Student: What is the target, and what are we starting from?

Tutor: It is a bacterial lipocalin-like domain-containing protein, or possibly one domain of it. The design is an 80-residue minibinder with two helices.

Student: Then these are the sequences.

Target: MKNIFVLACLALAFTFTSCSDDETPGGGGGNNNITGTIWSGAKITFTKANGSDPSDPANQDRITDNVIITRDNSGGQIYNVASETSANKNSSPAGTRWALGRTSNVENLTFSTFRGTIEPKDVVGEDMVMHLVDDDIYVDIKFVSWTQGKQGGFSYERSTE

Starting binder: SLLYMLYLATRMTLERVIRQAEAAEEEIIALRQSGSRSSSTQRRLERARQRYRFYAGLNRLVSLLIAEMEAELAEQARNQ

Backbone model:
Amino acid sequence: MKNIFVLACLALAFTFTSCSDDETPGGGGGNNNITGTIWSGAKITFTKANGSDPSDPANQDRITDNVIITRDNSGGQIYNVASETSANKNSSPAGTRWALGRTSNVENLTFSTFRGTIEPKDVVGEDMVMHLVDDDIYVDIKFVSWTQGKQGGFSYERSTE
Amino acid sequence: SLLYMLYLATRMTLERVIRQAEAAEEEIIALRQSGSRSSSTQRRLERARQRYRFYAGLNRLVSLLIAEMEAELAEQARNQ
Repeated sequence: MKNIFVLACLALAFTFTSCSDDETPGGGGGNNNITGTIWSGAKITFTKANGSDPSDPANQDRITDNVIITRDNSGGQIYNVASETSANKNSSPAGTRWALGRTSNVENLTFSTFRGTIEPKDVVGEDMVMHLVDDDIYVDIKFVSWTQGKQGGFSYERSTE
Repeated sequence: SLLYMLYLATRMTLERVIRQAEAAEEEIIALRQSGSRSSSTQRRLERARQRYRFYAGLNRLVSLLIAEMEAELAEQARNQ
């Protein structure tokens, strides 16, 4: 009880002191300047079974220490356990950006958030690239299954290092 | 209740933390796409990466606090 109030007051202090404000960006989509690493190693398949515990490492895809993918059993989209505890539809998986296509054409792809790129219900069978932003790694990824409803299962294949 | 009001304020803090992490991601992407290899661009890039990591860490910490507040609120409701 008392520790919760102290921690909450600290969080409120961040609200009042956080540097807000803009800005600004530039913004050019379709830029050909790729600085990162393309992972072109053998593909693996990752599967989270319906109803399986998303906090169990067996049900998480640890791609790097900064990007660890799972999904809640309440449904919704995938999220990054390294920096999130649940999905935020507008930003999850945190630290990733996505495009339709393949890494062989990465310099011509347009990257957006996961939901800005594709609706989860349409994801199965689509060739996609996931950019791990901080790591600066590009991964080929294709979903193989996506369970709708409150079941929490999914599967994809992706390239490795 | 006081706990519930703090919970709502903490959720607002989380939304701000998420927006700051996203802004840092956008700056990282823009600096890499600029094509500049100058030392000033590389210093800005490293600062943006540090800012991203800071807010990503806060996202996790504030989210864990929110989960603990939710558990406490649920416990209080069951004991009514």

Where does the binder sit?

Tutor: It lies along the target's N-terminal helix and reaches the loops around Ser83, Ser91 and Asp134, plus the strand residues Arg97 and Asp136. All structures and binding effects here are inferred by computation, not observed.

Student: What does Gln76→Asn do, near the end of the binder's helix 2?

Tutor: It is predicted to weaken binding sharply. Gln76 only grazes the target's Met1, yet with the shorter amide the binder cannot be placed reliably. So faint a contact doesn't explain the loss.

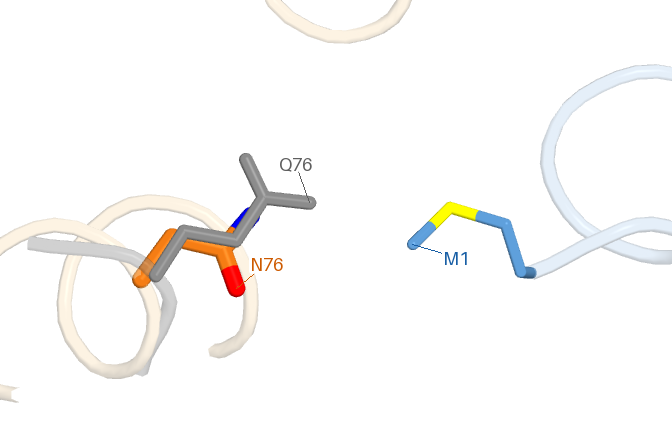
Gln76→Asn overlaid on the earlier design's pose near target Met1, with the old side chain gray, the new one orange and target residues blue. These views use one predicted model apiece and draw its polar contacts as dashes; the text goes by what most predictions agree on, which may be fewer bonds.

Student: And Arg49→His with Arg60→Thr, both in helix 2?

Tutor: This mutant comes out far behind in the prediction, with no dependable placement. Arg49 forms a salt bridge with the target's Asp134 and a hydrogen bond to its backbone, while Arg60 bonds to the backbone at Val81 and Ser83. Shorter, largely uncharged side chains may lack the reach, though either mutation could be responsible.

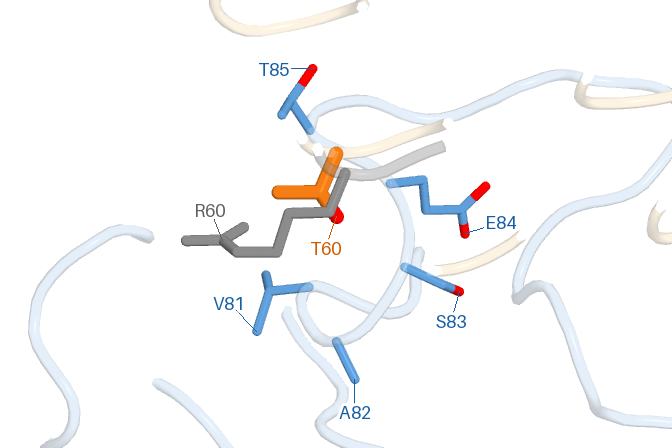
Arg60→Thr beside target residues Val81 to Thr85.

Student: What about Asn59→Gln, in the same helix?

Tutor: The modelled interaction gets stronger. Asn59 hydrogen-bonds to the backbone of the target's Ser83, whereas Gln59 rests against that residue, and the binder's Thr13 loses touch with target Ala11. The extra methylene may fit the loop better, but the contacts leave the gain unclear. Gln59 is carried forward.

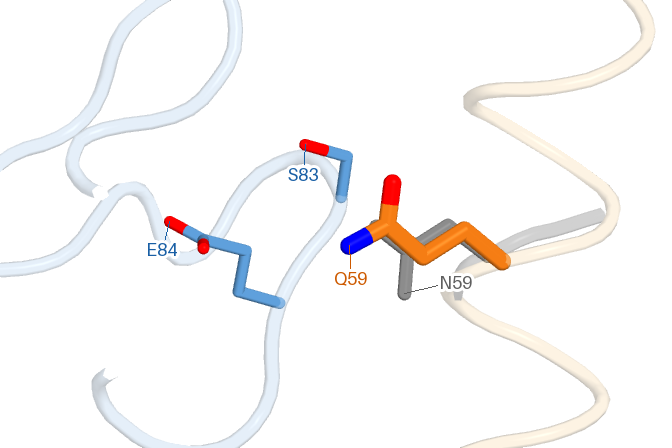
Asn59→Gln beside target Ser83 and Glu84.

Student: Suppose helix 1 gets Ala30→Arg?

Tutor: Predicted binding is essentially unchanged. Neither residue keeps a lasting contact with the target, so the added charge seems to find no partner. Ala30 stays.

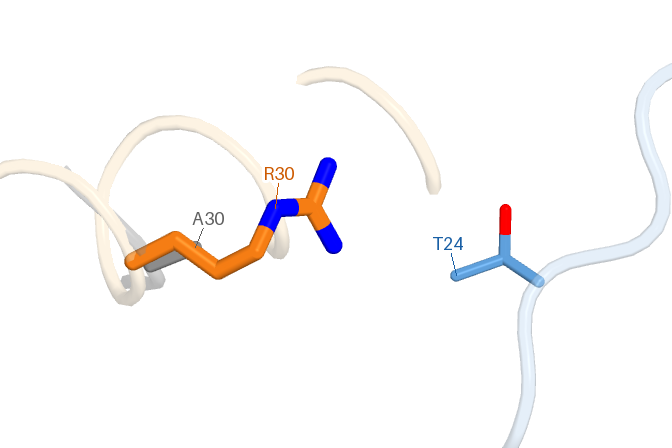
Ala30→Arg with target Thr24.

Student: How about Glu22→Gln in helix 1 with Arg60→Lys in helix 2?

Tutor: The pair is predicted to boost binding. Glu22 only brushes the target's Ser91, while neutral Gln22 settles against it. Lys60 preserves arginine's contacts with Val81 and Ser83, adds a hydrogen bond to the Glu84 backbone and leans on Thr85. Its compact charged tip may suit the loop's carbonyls, but the credit can't be divided. Both join the best design so far.

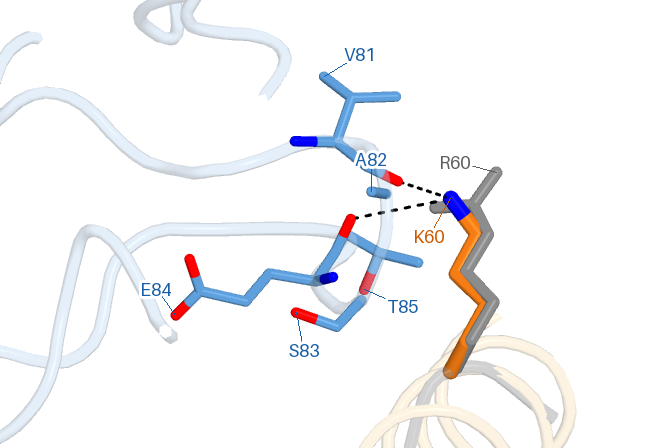
Arg60→Lys beside the target loop from Val81 to Thr85.

Student: What happens with Ala9→Met, Ile18→Thr, Leu58→Met and Lys60→Gln?

Tutor: The modelled interaction gets much weaker, and the binder's position becomes uncertain. In the best design so far, Ala9 and Leu58 have no persistent target partner, and Ile18 skims the target's Asn88 and Ser91. Losing Lys60's bonds to the loop is a plausible cause, but any of the four could contribute.

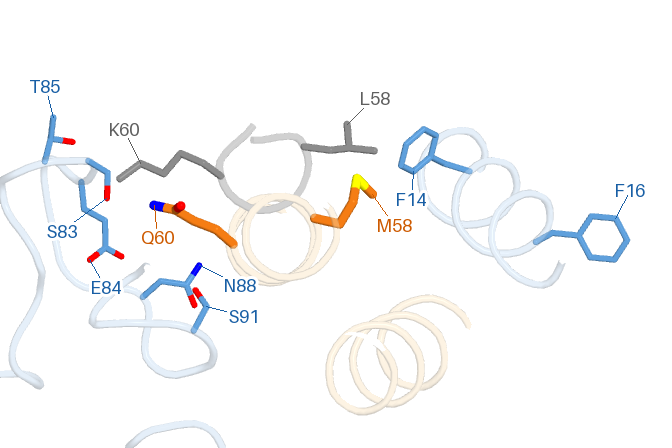
Lys60→Gln and Leu58→Met, with target residues including Phe14, Phe16 and Ser83 to Thr85.

Student: And Glu25→Tyr with Glu26→Asn, in helix 1?

Tutor: They are predicted to diminish binding greatly, leaving no trustworthy arrangement of the complex. Both glutamates form salt bridges with the target's Arg97, and Glu25 also bonds to the Gly95 backbone. Removing both negative charges beside that arginine may be the problem, or the tyrosine ring may fit poorly.

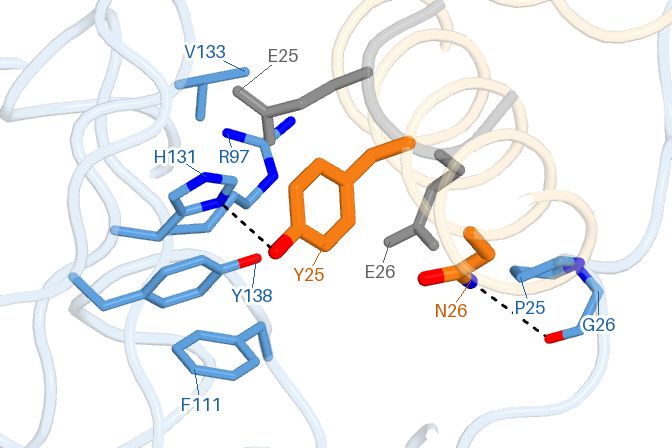
Glu25→Tyr and Glu26→Asn, with target residues including Gly26, Arg97 and Val133.

Student: What about Gln42→Met, Ser63→Gly, Leu65→Thr and Ala67→Lys, all in helix 2?

Tutor: This mutant comes out ahead in the prediction. Lys67 reaches the target's Thr85, which alanine did not, while Gly63 gives up most of serine's contact there. Thr65 gains a light touch on target Phe5 and Val6, and position 42 stays uninvolved. Lysine's long hydrocarbon stem may cover Thr85 usefully, though no mutation is isolated. All four are carried forward.

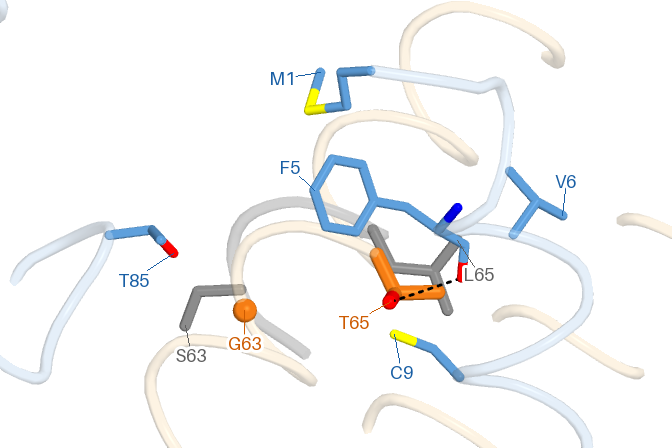
Leu65→Thr and Ser63→Gly, with target residues including Phe5, Val6 and Thr85.

Student: How do Ser34→Gln, Tyr52→Lys, Ala56→His and Lys60→Tyr fare?

Tutor: They are predicted to weaken binding. Lys52 adds a salt bridge to the target's Asp134, His56 sits closer against Ser83, and Gln34 loses a faint contact with Asn33. Tyr60 still covers Ser83 and Thr85 but makes none of lysine's hydrogen bonds. The binder's Glu25 and Glu26 also lose their bridges to Arg97. These polar losses may outweigh the gains.

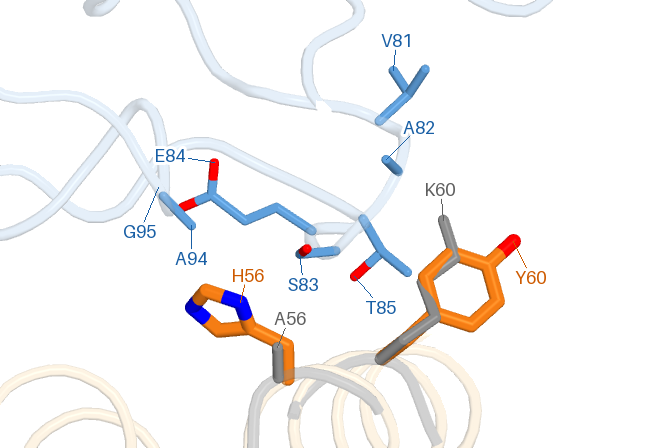
Lys60→Tyr and Ala56→His, with target residues including Val81 to Thr85.

Student: What does Arg32→Met do in helix 1?

Tutor: The modelled interaction gets weaker. Arg32 hydrogen-bonds to the target backbone at Val133 and Asp134 and forms a salt bridge with Asp136. Methionine still lies against Asp136 but makes none of those bonds, and the binder moves. Since this is a lone mutation, it suggests that the spot needs a charged hydrogen-bond donor as well as length.

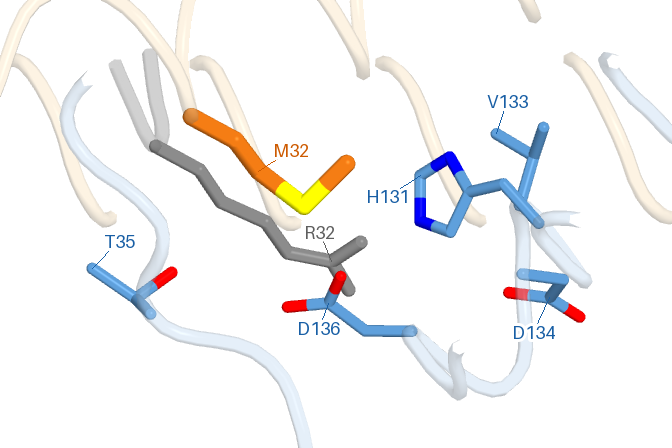
Arg32→Met, with target residues including Val133, Asp134 and Asp136.

Student: And Thr10→Val, Arg16→Val, Leu61→Ile and Leu64→Asn?

Tutor: The mutant comes out about level in the prediction. In helix 1, Val10 gains contact with the target's Ala8, and Val16 grazes Ser18. In helix 2, Ile61 loses leucine's contact with Phe5, and Asn64 loosens from Thr85. These changes may cancel or simply matter little, and none is kept.

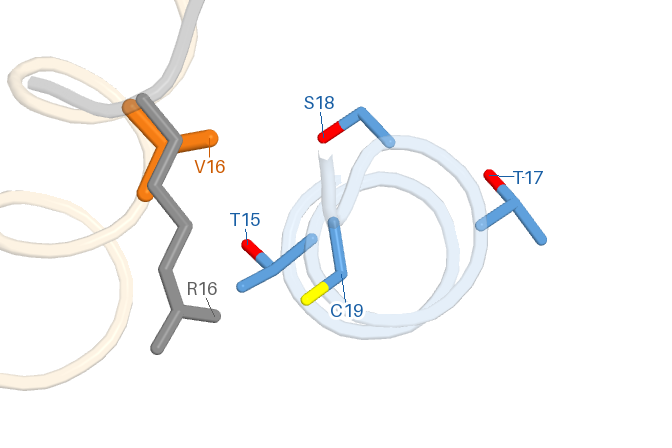
Arg16→Val near target Thr15, Thr17, Ser18 and Cys19.

Student: What about Gln20→Ala with Leu64→Ile?

Tutor: Modelled binding holds roughly steady. Ala20 drops a marginal contact with the target's Asp21, and Ile64 touches Thr85 more lightly than leucine does. Neither contact appears crucial, and the best design so far stands.

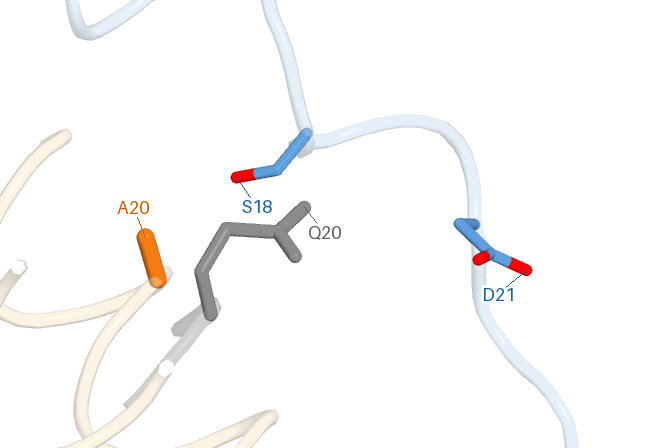
Gln20→Ala near target Ser18 and Asp21.

Student: Suppose helix 2 gets Thr65→Met?

Tutor: No real change in binding is predicted. Threonine skims the target's Phe5 and Val6, while the longer, hydrophobic methionine meets Leu7. The binder repositions, and its Glu26 loses the bridge to Arg97, perhaps offsetting any benefit. Thr65 stays.

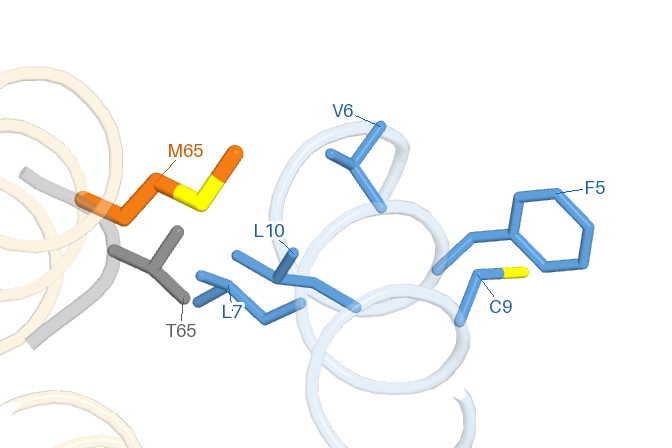
Thr65→Met beside target Phe5, Val6, Leu7, Cys9 and Leu10.

Student: And Ile28→Val in helix 1?

Tutor: The modelled interaction is about as strong as before. Isoleucine rests on the target's Val133, and valine, one carbon smaller, hardly reaches it. The trim seems tolerable, perhaps because the binder's Ile29 also covers Val133. Ile28 is retained.

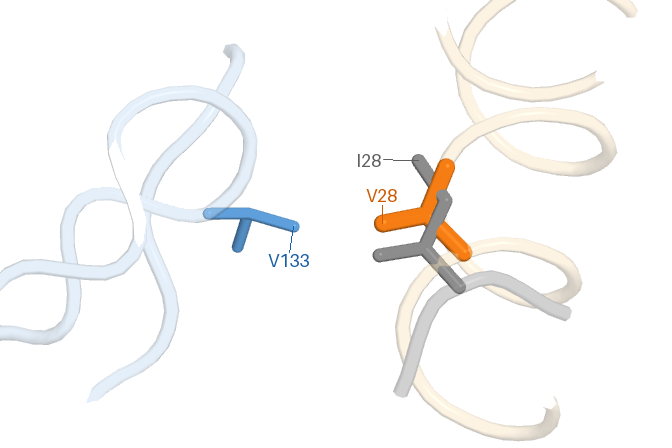
Ile28→Val beside target Val133.

Student: How about Thr13→Ala with Glu26→Ile?

Tutor: The prediction is more or less a tie. Ala13 meets the target's Thr15 instead of brushing its Ala13, and Ile26 trades the Arg97 salt bridge for contact with Pro25 and Gly26. The binder's Glu25 loses its bridge too, while its Leu6, Tyr55 and Val62 gain contacts with target Phe5, Ser18 and Ala11, respectively. Evidently the Arg97 bridges can go, at least when other contacts appear. Neither mutation is kept.

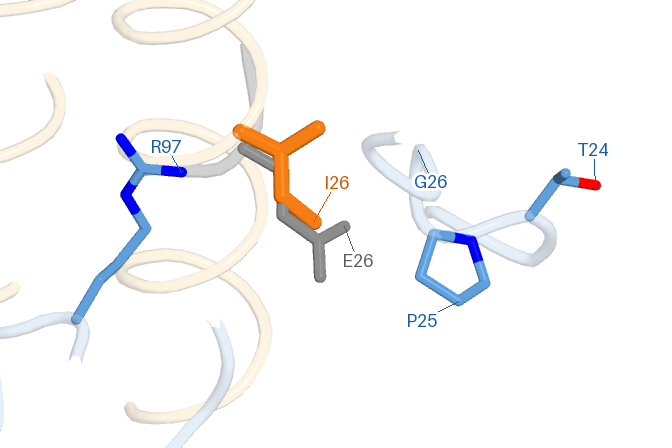
Glu26→Ile with target Thr24, Pro25, Gly26 and Arg97.

Student: What happens with Glu25→Arg, Tyr52→Ser, Leu61→Ile and Leu64→Phe?

Tutor: Together they are predicted to diminish binding. Arg25 lies against the target's Ala94, Gly95 and Val133, but loses glutamate's hydrogen bond and salt bridge, and the binder's Glu26 also parts from Arg97. Ser52 hydrogen-bonds to Asp134 in place of the ring contact, Ile61 leaves Phe5, and Phe64 stays on Thr85. A positive charge near Arg97 is a reasonable suspect, though unproven.

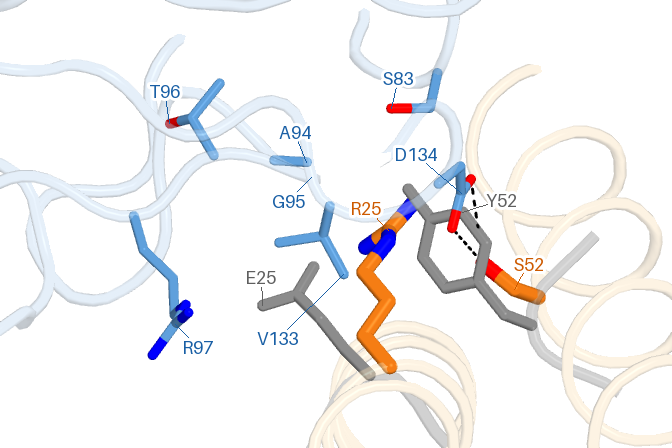
Glu25→Arg and Tyr52→Ser, with target residues including Gly95, Arg97, Val133 and Asp134.

Student: And Ala56→Glu with Lys60→Arg?

Tutor: This mutant falls far behind in the prediction. Glu56 presses against the target's Ser83, which alanine only skims. Arg60 keeps its Ser83 contacts but lacks lysine's bonds to Val81 and Glu84 and its contact with Thr85, and the binder sits differently. Arginine is also in the starting design, so the new acid, near a loop bearing Glu84, may share the blame.

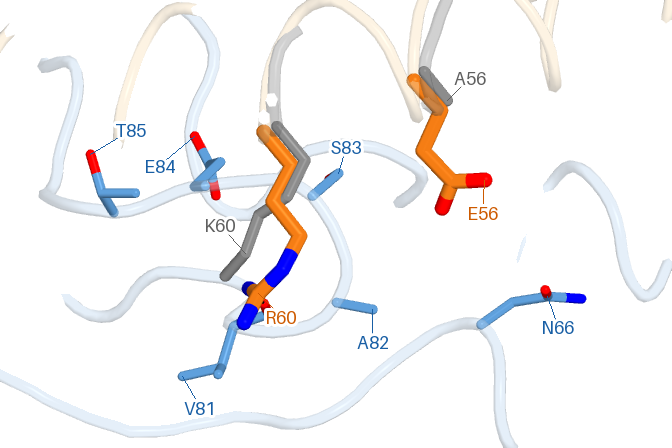
Lys60→Arg and Ala56→Glu, with target Asn66 and Val81 to Thr85.

Student: Which design is the best overall?

Tutor: The one carrying Glu22→Gln, Gln42→Met, Asn59→Gln, Arg60→Lys, Ser63→Gly, Leu65→Thr and Ala67→Lys. It is predicted to bind far more strongly than the starting design, with a confidently modelled interface.

Its sequence is: SLLYMLYLATRMTLERVIRQAQAAEEEIIALRQSGSRSSSTMRRLERARQRYRFYAGLQKLVGLTIKEMEAELAEQARNQ

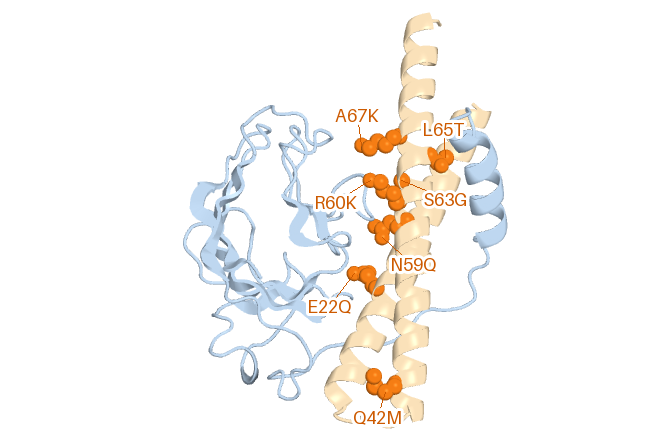
The final complex, with the target pale blue, the binder pale orange and side chains that differ from the start as orange spheres.

Student: So what does this target want from a binder?

Tutor: At the target's acidic patch, the predictions favor positive hydrogen-bond donors: Arg32 facing Asp136 and the nearby backbone, with Arg49 and Arg53 facing Asp134. Arg32 has the most direct support. Beside them, Ile28 and Ile29 give Val133 hydrophobic cover, and Glu25 and Glu26 complement Arg97, although those bridges are not always needed.

Along the target's Val81 to Thr85 loop, they favor glutamine at binder position 59 and lysine at 60, bonding to the backbone, with Leu64 and Lys67 against Thr85. Every replacement of Lys60 comes out behind, though always alongside other mutations. Extra contact with the target's N-terminal helix brings no clear predicted gain on its own.

They argue against methionine at 32 and, for unexplained reasons, asparagine at 76. More tentatively, they disfavor tyrosine or arginine at 25, an acid at 56, and giving up the polar bonds made at 49 and 60.